# Substitutions in a minibinder against an Amycolatopsis YCII-related protein

The surface covered by the binder ran from a helical face of the target, across neighbouring strands, to a loop, mixing aromatic and aliphatic side chains with charged ones. The target was a YCII-related domain-containing protein from an unclassified Amycolatopsis, possibly one domain of it, and the binder was a 63-residue design with two helices. Nothing was tested at the bench: all structures and effects on binding came from computation.

Target sequence: MRYLLTLHMNPTLWGTLTDDQKNAVYEGHGDFIKLVTETGEMVETKALAEPATTKTVQVKDGVAQTKTGGYVESEAFLCGYYVVDVESEDRAVELAAKIPDAQYTAVEVRQVVHEG

Starting binder: PYFLIFLYAALYYIRSLIEELRKAINEGDLDGIRFYAENLPKAIRQARGYAEYLVEWLRRNGQ

Predicted complex (target, then binder):
């Protein structure tokens, strides 16, 4: 079963972290990538560009309207993700808890329902 | 910029792969040697991609 583990950046919160806390985040991600690669659970990981490059498009009365920024207003924004292939939802949750973002922001765990 | 997290994460992962490859060589672990040697270039390409984006980001933001 495949799960999308989504990462969110909160710039205000990130700005309050010490250098040691930031380094723990960097190392924690590196350790996580090593873990899921060695177990064969890693499918992919991507980092996403900053919110200033995000375009939200809506069509109103047959006319496309474009704005800069995400659809949902929030102080946190989607900044990256992992896709893991695991035996159970419990394993996906266990892996999400190992991602350092779970300690500072959160990791969303969402099943990929169609594998293609 | 926030995406530095991903660049640094990739650098830590590369360091870990190098350490594991050295260990596999010292132990004569043939499967480990192949595994870590195969994953090292993938990790390096990923880090290069983040570094190239950082250069473009700095150019846009006044460097």
């Amino acid at each position: 079963m495949r799960y999308l583990l989504t990462l969110h950046m909160n710039p205000t919160l990130w700005g309050t972290l010490t250098d040691d806390q930031k380094n723990a985040v960097y190392e924690g991600h590196g350790d996580f990538i090593k873990l899921v690669t060695e177990t064969g659970e890693m499918v992919e990981t991507k980092a996403l560009a900053e919110p200033a490059t995000t375009k939200t498009v809506q069509v109103k009365d047959g006319v496309a309207q474009t704005k800069t920024g995400g659809y949902v207003e929030s102080e946190a924004f989607l900044c990256g993700y992992y896709v893991v292939d695991v035996e159970s939802e419990d394993r996906a949750v266990e892996l999400a808890a190992k991602i350092p973002d779970a300690q500072y922001t959160a990791v969303e765990v969402r099943q990929v329902v169609h594998e293609g | 910029p926030y995406f530095l997290i991903f660049l640094y994460a990739a650098l830590y992962y590369i360091r870990s792969l190098i350490e594991e490859l050295r260990k596999a060589i010292n132990e004569g672990d043939l499967d480990g040697i192949r595994f870590y040697a195969e994953n090292l270039p993938k990790a390096i390409r990923q880090a290069r991609g983040y570094a190239e984006y950082l250069v473009e980001w700095l150019r846009r933001n006044g460097q």

Each step was built on and compared with the reference, the best design up to that point. All substitutions were in the binder.

## Step 1: E20L

In silico, E20L lowered affinity for the target. Glu20, on the binder's first helix, had formed a salt bridge with target Lys34 while lying near the like charge of Glu38. Leucine gave up both interactions and rested against Glu38, as several contacts shifted elsewhere. The lost attraction may have outweighed the relief from repulsion, and the starting design remained the reference.

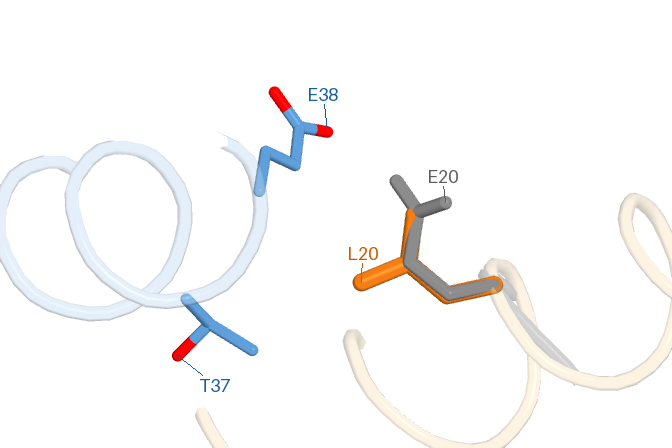
E20L near target Thr37 and Glu38, with the old binder laid onto the new pose, the old side chain gray, the new one orange and target residues blue. These views use one predicted model apiece and draw its polar contacts as dashes; only those that persist from model to model count as bonds in the text.

## Step 2: A9K

For the A9K variant, the predicted strength of binding shrank. Ala9, on the first helix, had set its methyl group against target His29. The variant could not be placed reliably, so its contacts were unknown, but a long, charged side chain plausibly lacked room there. Lysine was not kept.

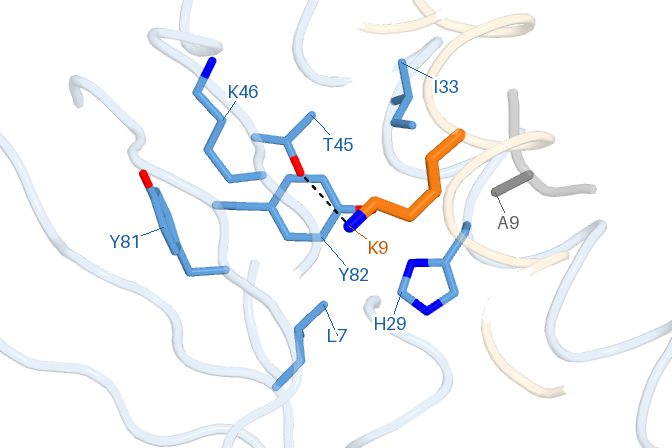
A9K with target Leu7, His29, Ile33 and nearby residues.

## Step 3: A9T, Y13M and Y50G

With A9T, Y13M and Y50G, the modelled association seemed to deteriorate. Binder Ala9 had touched target His29, Tyr13 had lain against Ile33 and Lys34, and Tyr50, on the second helix, had covered Ala47. No dependable pose emerged. Branching at position 9, the loss of aromatic surface or a helix-loosening glycine could each have contributed, and all were discarded.

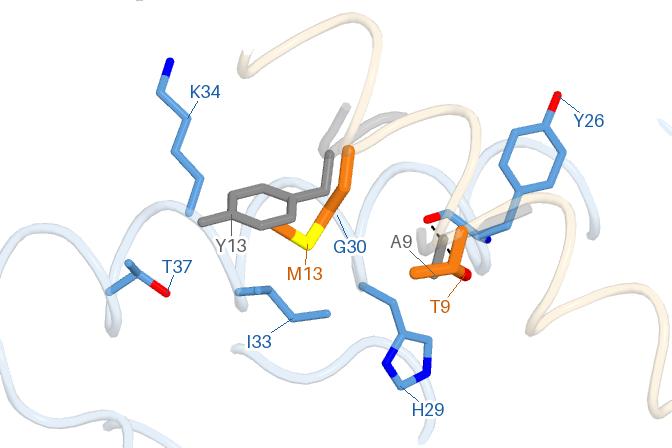
Y13M and A9T with target His29, Ile33, Lys34 and their neighbours.

## Step 4: Y13T, E20Q and Y53A

Given Y13T, E20Q and Y53A, the variant was expected to fall far short of the reference in binding. Its pose was uncertain. Threonine offered less surface than Tyr13 for target Ile33 and Lys34, glutamine lacked the charge to pair with Lys34, and alanine could not reproduce the hydrogen bond from second-helix Tyr53 to target Glu50. These losses may have added up. The reference stood.

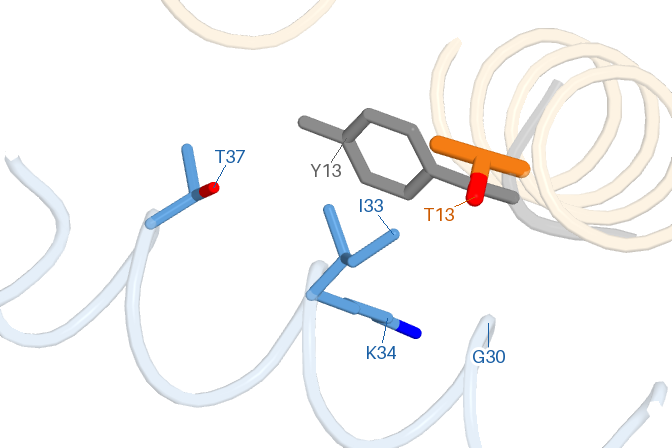
Y13T with target Gly30, Ile33, Lys34 and Thr37.

## Step 5: A9L, E20D and Y50V

In silico, A9L, E20D and Y50V sharply lowered affinity and were dropped. Leucine added bulk where Ala9 had met target His29, aspartate shortened the acid paired with Lys34, and valine removed the ring over Ala47. Crowding at position 9 would fit the earlier steps, but with no trustworthy pose and three changes at once, the cause stayed open.

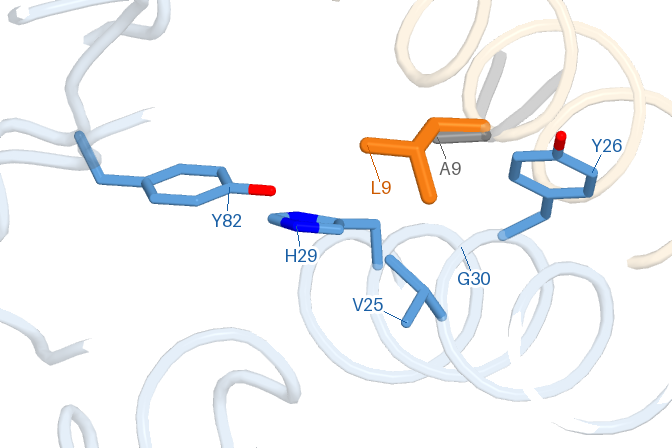
A9L near target Tyr26, His29 and Gly30, with the variant laid onto the earlier design's pose.

## Step 6: I5M, Y12K and Y50V

For the I5M, Y12K and Y50V variant, computed binding weakened. On the first helix, Ile5 had nestled against target Trp14, Tyr26 and His29, while Tyr12 had contacted Tyr26 and hydrogen-bonded to Glu27. The new arrangement was unresolved. Lysine might in principle pair with Glu27, but any such benefit did not rescue a set that also reshaped position 5 and removed the Tyr50 ring. None was retained.

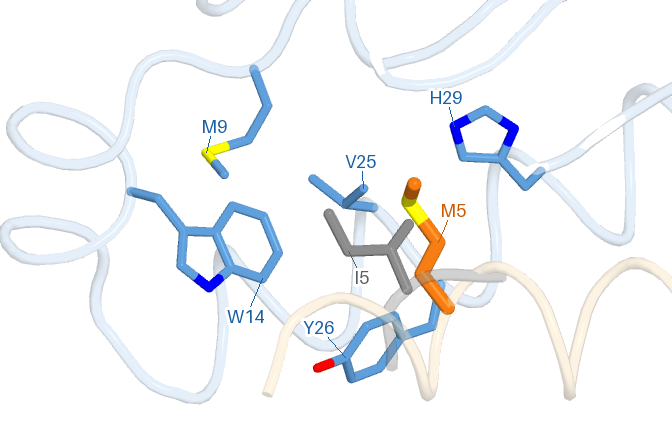
I5M with target Met9, Trp14, Val25, Tyr26 and His29.

## Step 7: Y8M

With Y8M, the predicted association seemed to improve. Tyr8, on the first helix, had leaned on target Tyr26, and methionine preserved that contact. Elsewhere, binder Arg15 gained a salt bridge with target Glu27 and binder Tyr36 settled against Glu38, while binder Tyr53 left Ala49. A flexible thioether often sits well against an aromatic ring and may have let the helix seat better. This variant became the reference.

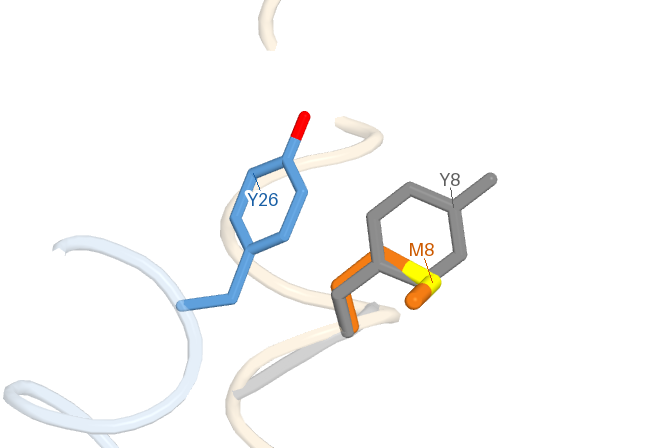
Y8M beside target Tyr26.

## Step 8: I5S, Y13R and Y36H

Given I5S, Y13R and Y36H, the variant was expected to bind far less well than the reference, and it was set aside. No reliable pose was found. Serine removed the hydrophobic bulk facing target Trp14 and Tyr26, arginine put positive charge where Tyr13 had met Lys34, and histidine shortened the second-helix side chain that had hydrogen-bonded to Glu38. Any of these could have mattered.

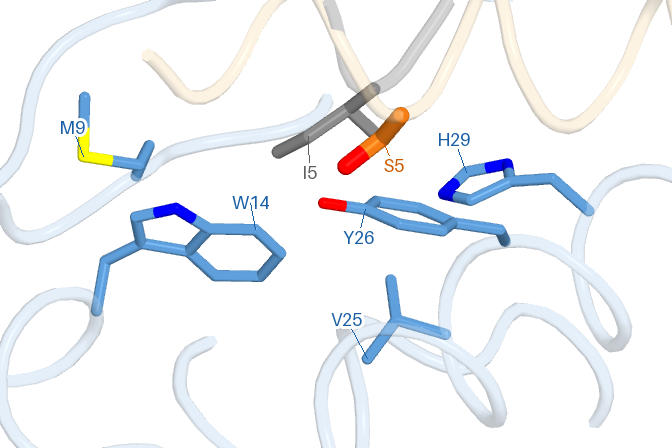
I5S with target Trp14, Tyr26, His29 and nearby residues.

## Step 9: Y2L, F6L and S16M

In silico, Y2L, F6L and S16M, all on the first helix, reduced affinity. Tyr2 had spanned target Met9, Ala49, Glu50, Phe77 and Cys79. Leucine kept Met9 and a backbone hydrogen bond to Glu50 but otherwise turned toward Pro11 and Pro51. Leu6 kept Ala47 and touched Leu7 and His29, abandoning the phenylalanine's contacts with Cys79 and Gly80. Met16 added Gly30 to its Lys34 contact.

The binder's salt bridges to Glu27 and Lys34 also disappeared. A poorer fit against the strands was one possible explanation, and the reference was unchanged.

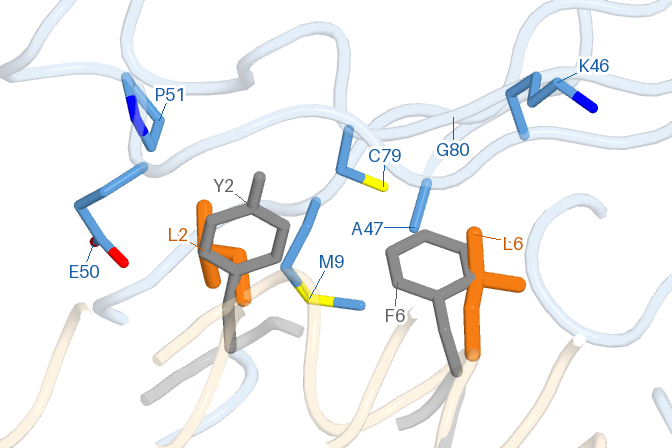
Y2L and F6L with target Met9, Ala47, Glu50, Cys79 and surrounding residues.

## Step 10: Y2S, A9G and F35W

For the Y2S, A9G and F35W variant, the predicted strength of binding grew. Ser2 covered less than tyrosine but still touched target Met9 and Phe77 and hydrogen-bonded to Glu50. Gly9 only grazed the target helix around His29. Trp35, on the second helix, lay against Thr37 and Glu38, as phenylalanine had.

Binder Ile5, Phe6 and Tyr13 picked up target His29, Lys46 and Thr37, respectively, although the Glu20 salt bridge and Tyr36 hydrogen bond were lost. Smaller side chains may have allowed a closer approach, but no substitution could be credited alone. All three entered the reference.

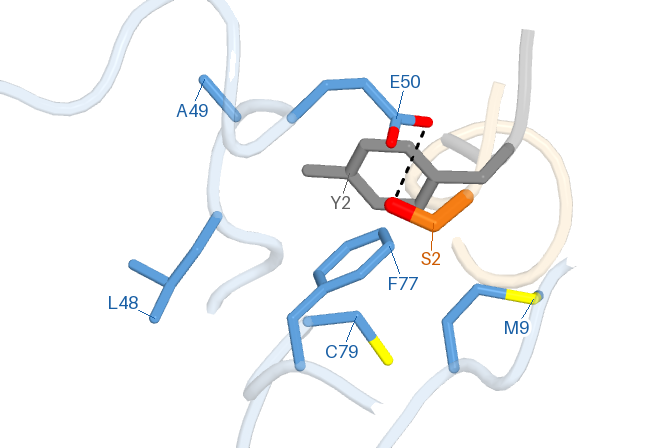
Y2S with target Met9, Glu50, Phe77 and their neighbours.

## Step 11: S2Y, F3M and W57M

With S2Y, F3M and W57M, the computed association appeared to worsen. The restored Tyr2 regained target Cys79 and a hydrogen bond to the Leu48 backbone. Met3 reached Ala47, which Phe3 had only brushed, while second-helix Met57 stayed as marginal to Glu50 as tryptophan had been. The Glu20 salt bridge returned, and Phe6 lost target Lys46. The mostly richer contacts did not explain the decline, and the variant was dropped.

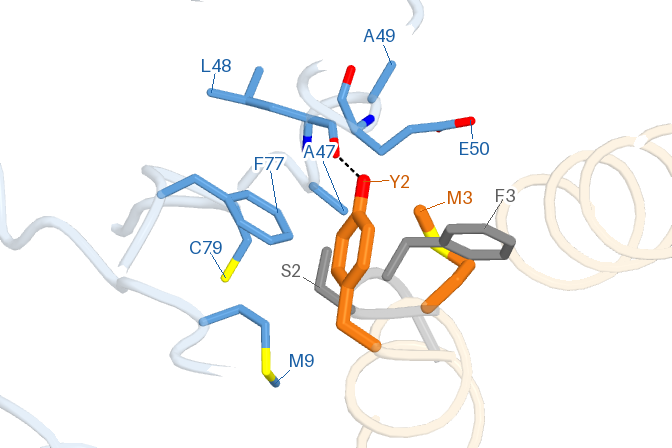
S2Y and F3M with target Met9, Ala47, Leu48, Glu50 and nearby residues.

## Step 12: R15E, L30R and N39Q

Given R15E, L30R and N39Q, the variant was expected to surpass the reference in binding. Glu15, on the first helix, gave up the arginine's salt bridge with target Glu27. On the second helix, position 30 remained off the interface and position 39 still only skimmed Thr37. Binder Tyr50 gained a hydrogen bond to the target's Ala47 backbone, while Tyr13 lost Thr37 and Trp35 lost Glu38. With no clear explanation in the contacts, the effect may have been indirect. All three were carried forward.

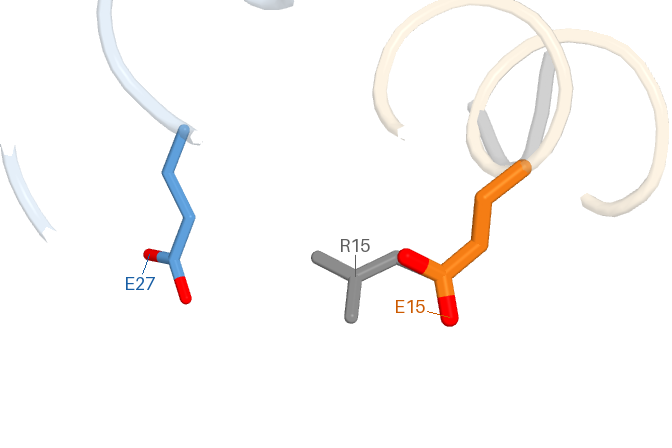
R15E beside target Glu27.

## Step 13: F3S, Y12S and E20L

In silico, F3S, Y12S and E20L greatly lowered affinity, and no credible pose remained. Binder Phe3 and Glu20 had been only loosely in touch with the target, whereas Tyr12 had lain against Tyr26 and Glu27. Losing that ring was a reasonable suspect, although E20L had also been unfavorable alone. The reference was kept.

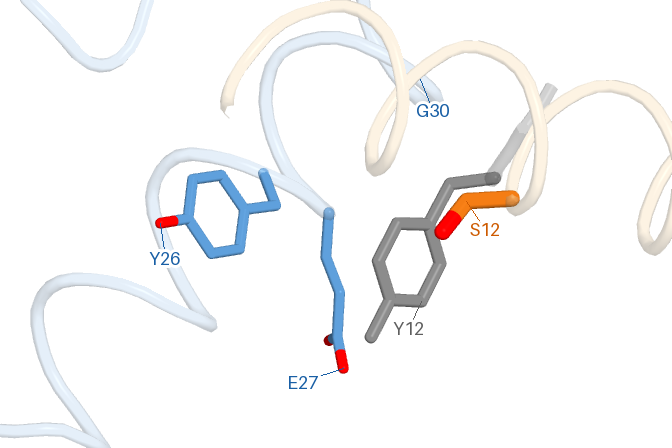
Y12S near target Tyr26, Glu27 and Gly30, with the variant laid onto the earlier design's pose.

## Step 14: Y12N and Y53F

For the Y12N and Y53F variant, predicted binding diminished. The shorter Asn12 held on to target Glu27 but no longer reached Tyr26. Phe53, like the tyrosine, hardly met Ala49, and binder Gln46 lost its hydrogen bond to the target's Thr45 backbone. Reduced surface at position 12 may have been responsible, though the missing hydroxyl at 53 could not be excluded. Neither was adopted.

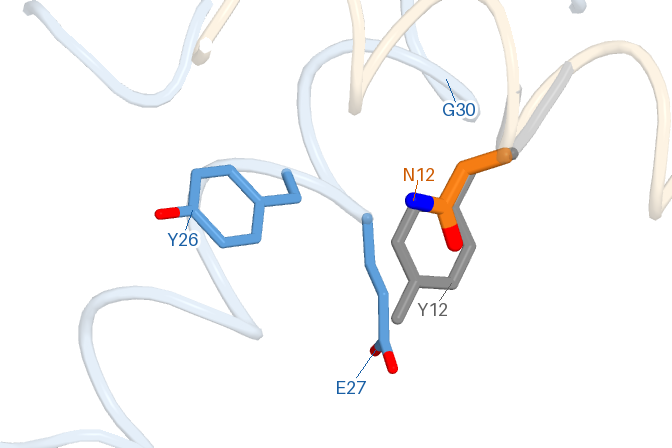
Y12N with target Tyr26, Glu27 and Gly30.

## Step 15: S16L and E20D

With S16L and E20D, the modelled association seemed to strengthen. Leu16 kept the serine's contact with target Lys34, offering a more hydrophobic partner for the lysine's aliphatic stem. Asp20 formed the salt bridge with Lys34 that Glu20 had lost, despite lying near Glu38. Binder Tyr12 moved from target Tyr26 to Gly30. The pair may have cooperated by engaging both the stem and the charge of one lysine, and it joined the reference.

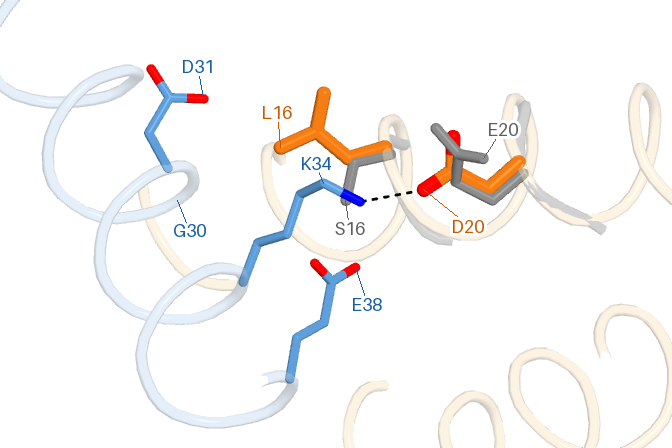
S16L and E20D with target Gly30, Asp31, Lys34 and Glu38.

## Step 16: F6M and Y36F

Given F6M and Y36F, the variant was expected to trail the reference in binding. Phe6 had fitted against target Leu7, Lys46, Ala47, Cys79 and Gly80. Methionine retained only Ala47 and turned to His29 and Tyr82, while binder Ile5 lost His29. Position 36 stayed peripheral to Glu38. As in step 9, a flat ring appeared to suit the strands better than a nonaromatic side chain, though neither step isolated it. Both substitutions were discarded.

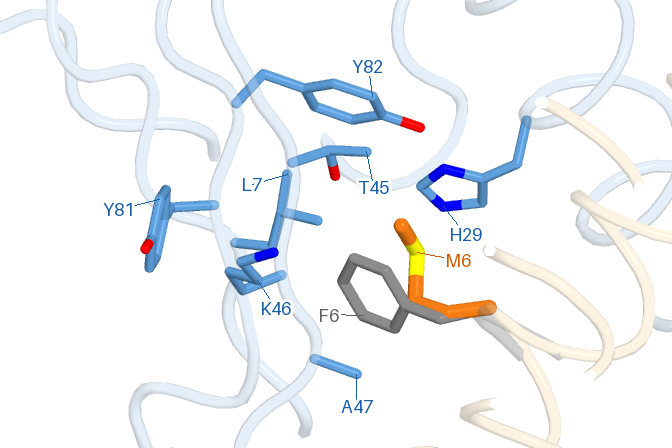
F6M with target Leu7, His29, Ala47, Tyr82 and surrounding residues.

## Step 17: G9P, Y13W and D20E

In silico, G9P, Y13W and D20E cut affinity severely and were not kept. Pro9 pressed against target Tyr26 and His29, Trp13 added Thr37 to the tyrosine's contacts, and Glu20 touched Lys34 without a salt bridge. Binder Ile5 lost His29, and Gln46 lost its hydrogen bond. Proline, which adds bulk and lacks the backbone NH that a helix uses, may have distorted the first helix.

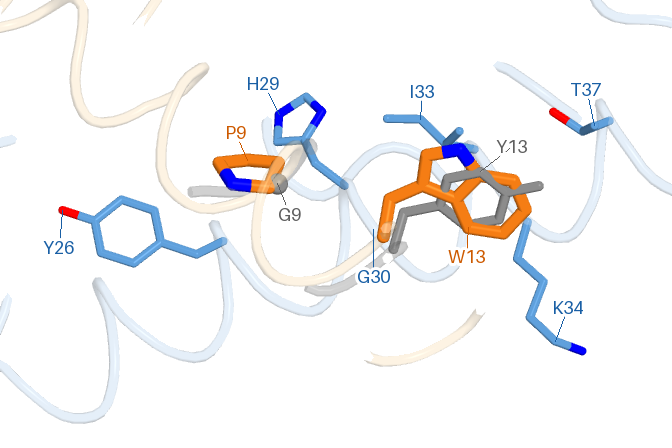
Y13W and G9P with target Tyr26, His29, Ile33, Lys34 and their neighbours.

## The final design

The best design came from step 15 and carried Y2S, Y8M, A9G, R15E, S16L, E20D, L30R, F35W and N39Q. It was predicted to bind far better than the start, with a confidently modelled interface.

Final binder: PSFLIFLMGALYYIELLIEDLRKAINEGDRDGIRWYAEQLPKAIRQARGYAEYLVEWLRRNGQ

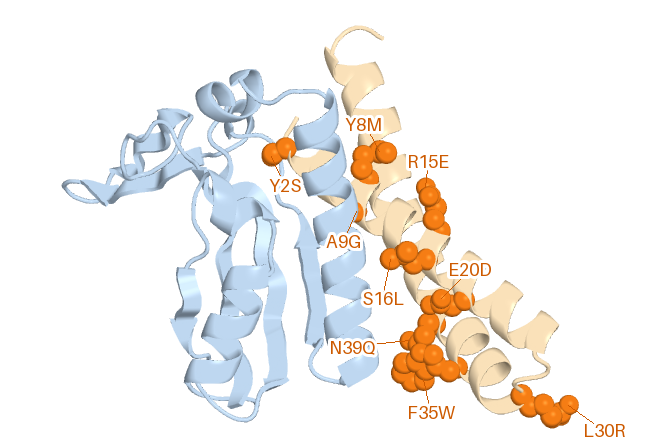
The whole final complex, with the target pale blue, the binder pale orange and side chains that differ from the start as orange spheres.

## What the predictions favored for this target

The binder's first helix carried most of the interface. The predictions favored hydrophobic Ile5 against target Trp14, Tyr26 and His29, aromatic Phe6 on the strands, and flexible Met8 against Tyr26. They also favored tyrosines at 12 and 13 along the target helix, and leucine at 16 with aspartate at 20 around Lys34. Serine sufficed at position 2, beside target Met9 and Phe77.

On the second helix, Trp35 met target Thr37, Gln46 and Tyr50 hydrogen-bonded to the backbone of Thr45 and Ala47, and Trp57 hydrogen-bonded to Glu50.

The predictions argued against anything larger than alanine at binder position 9, a neutral residue at 20, and loss of the rings at 6, 12, 13 or 50. Only Y8M, A9K and E20L were tried alone, so the other preferences were inferred from combinations.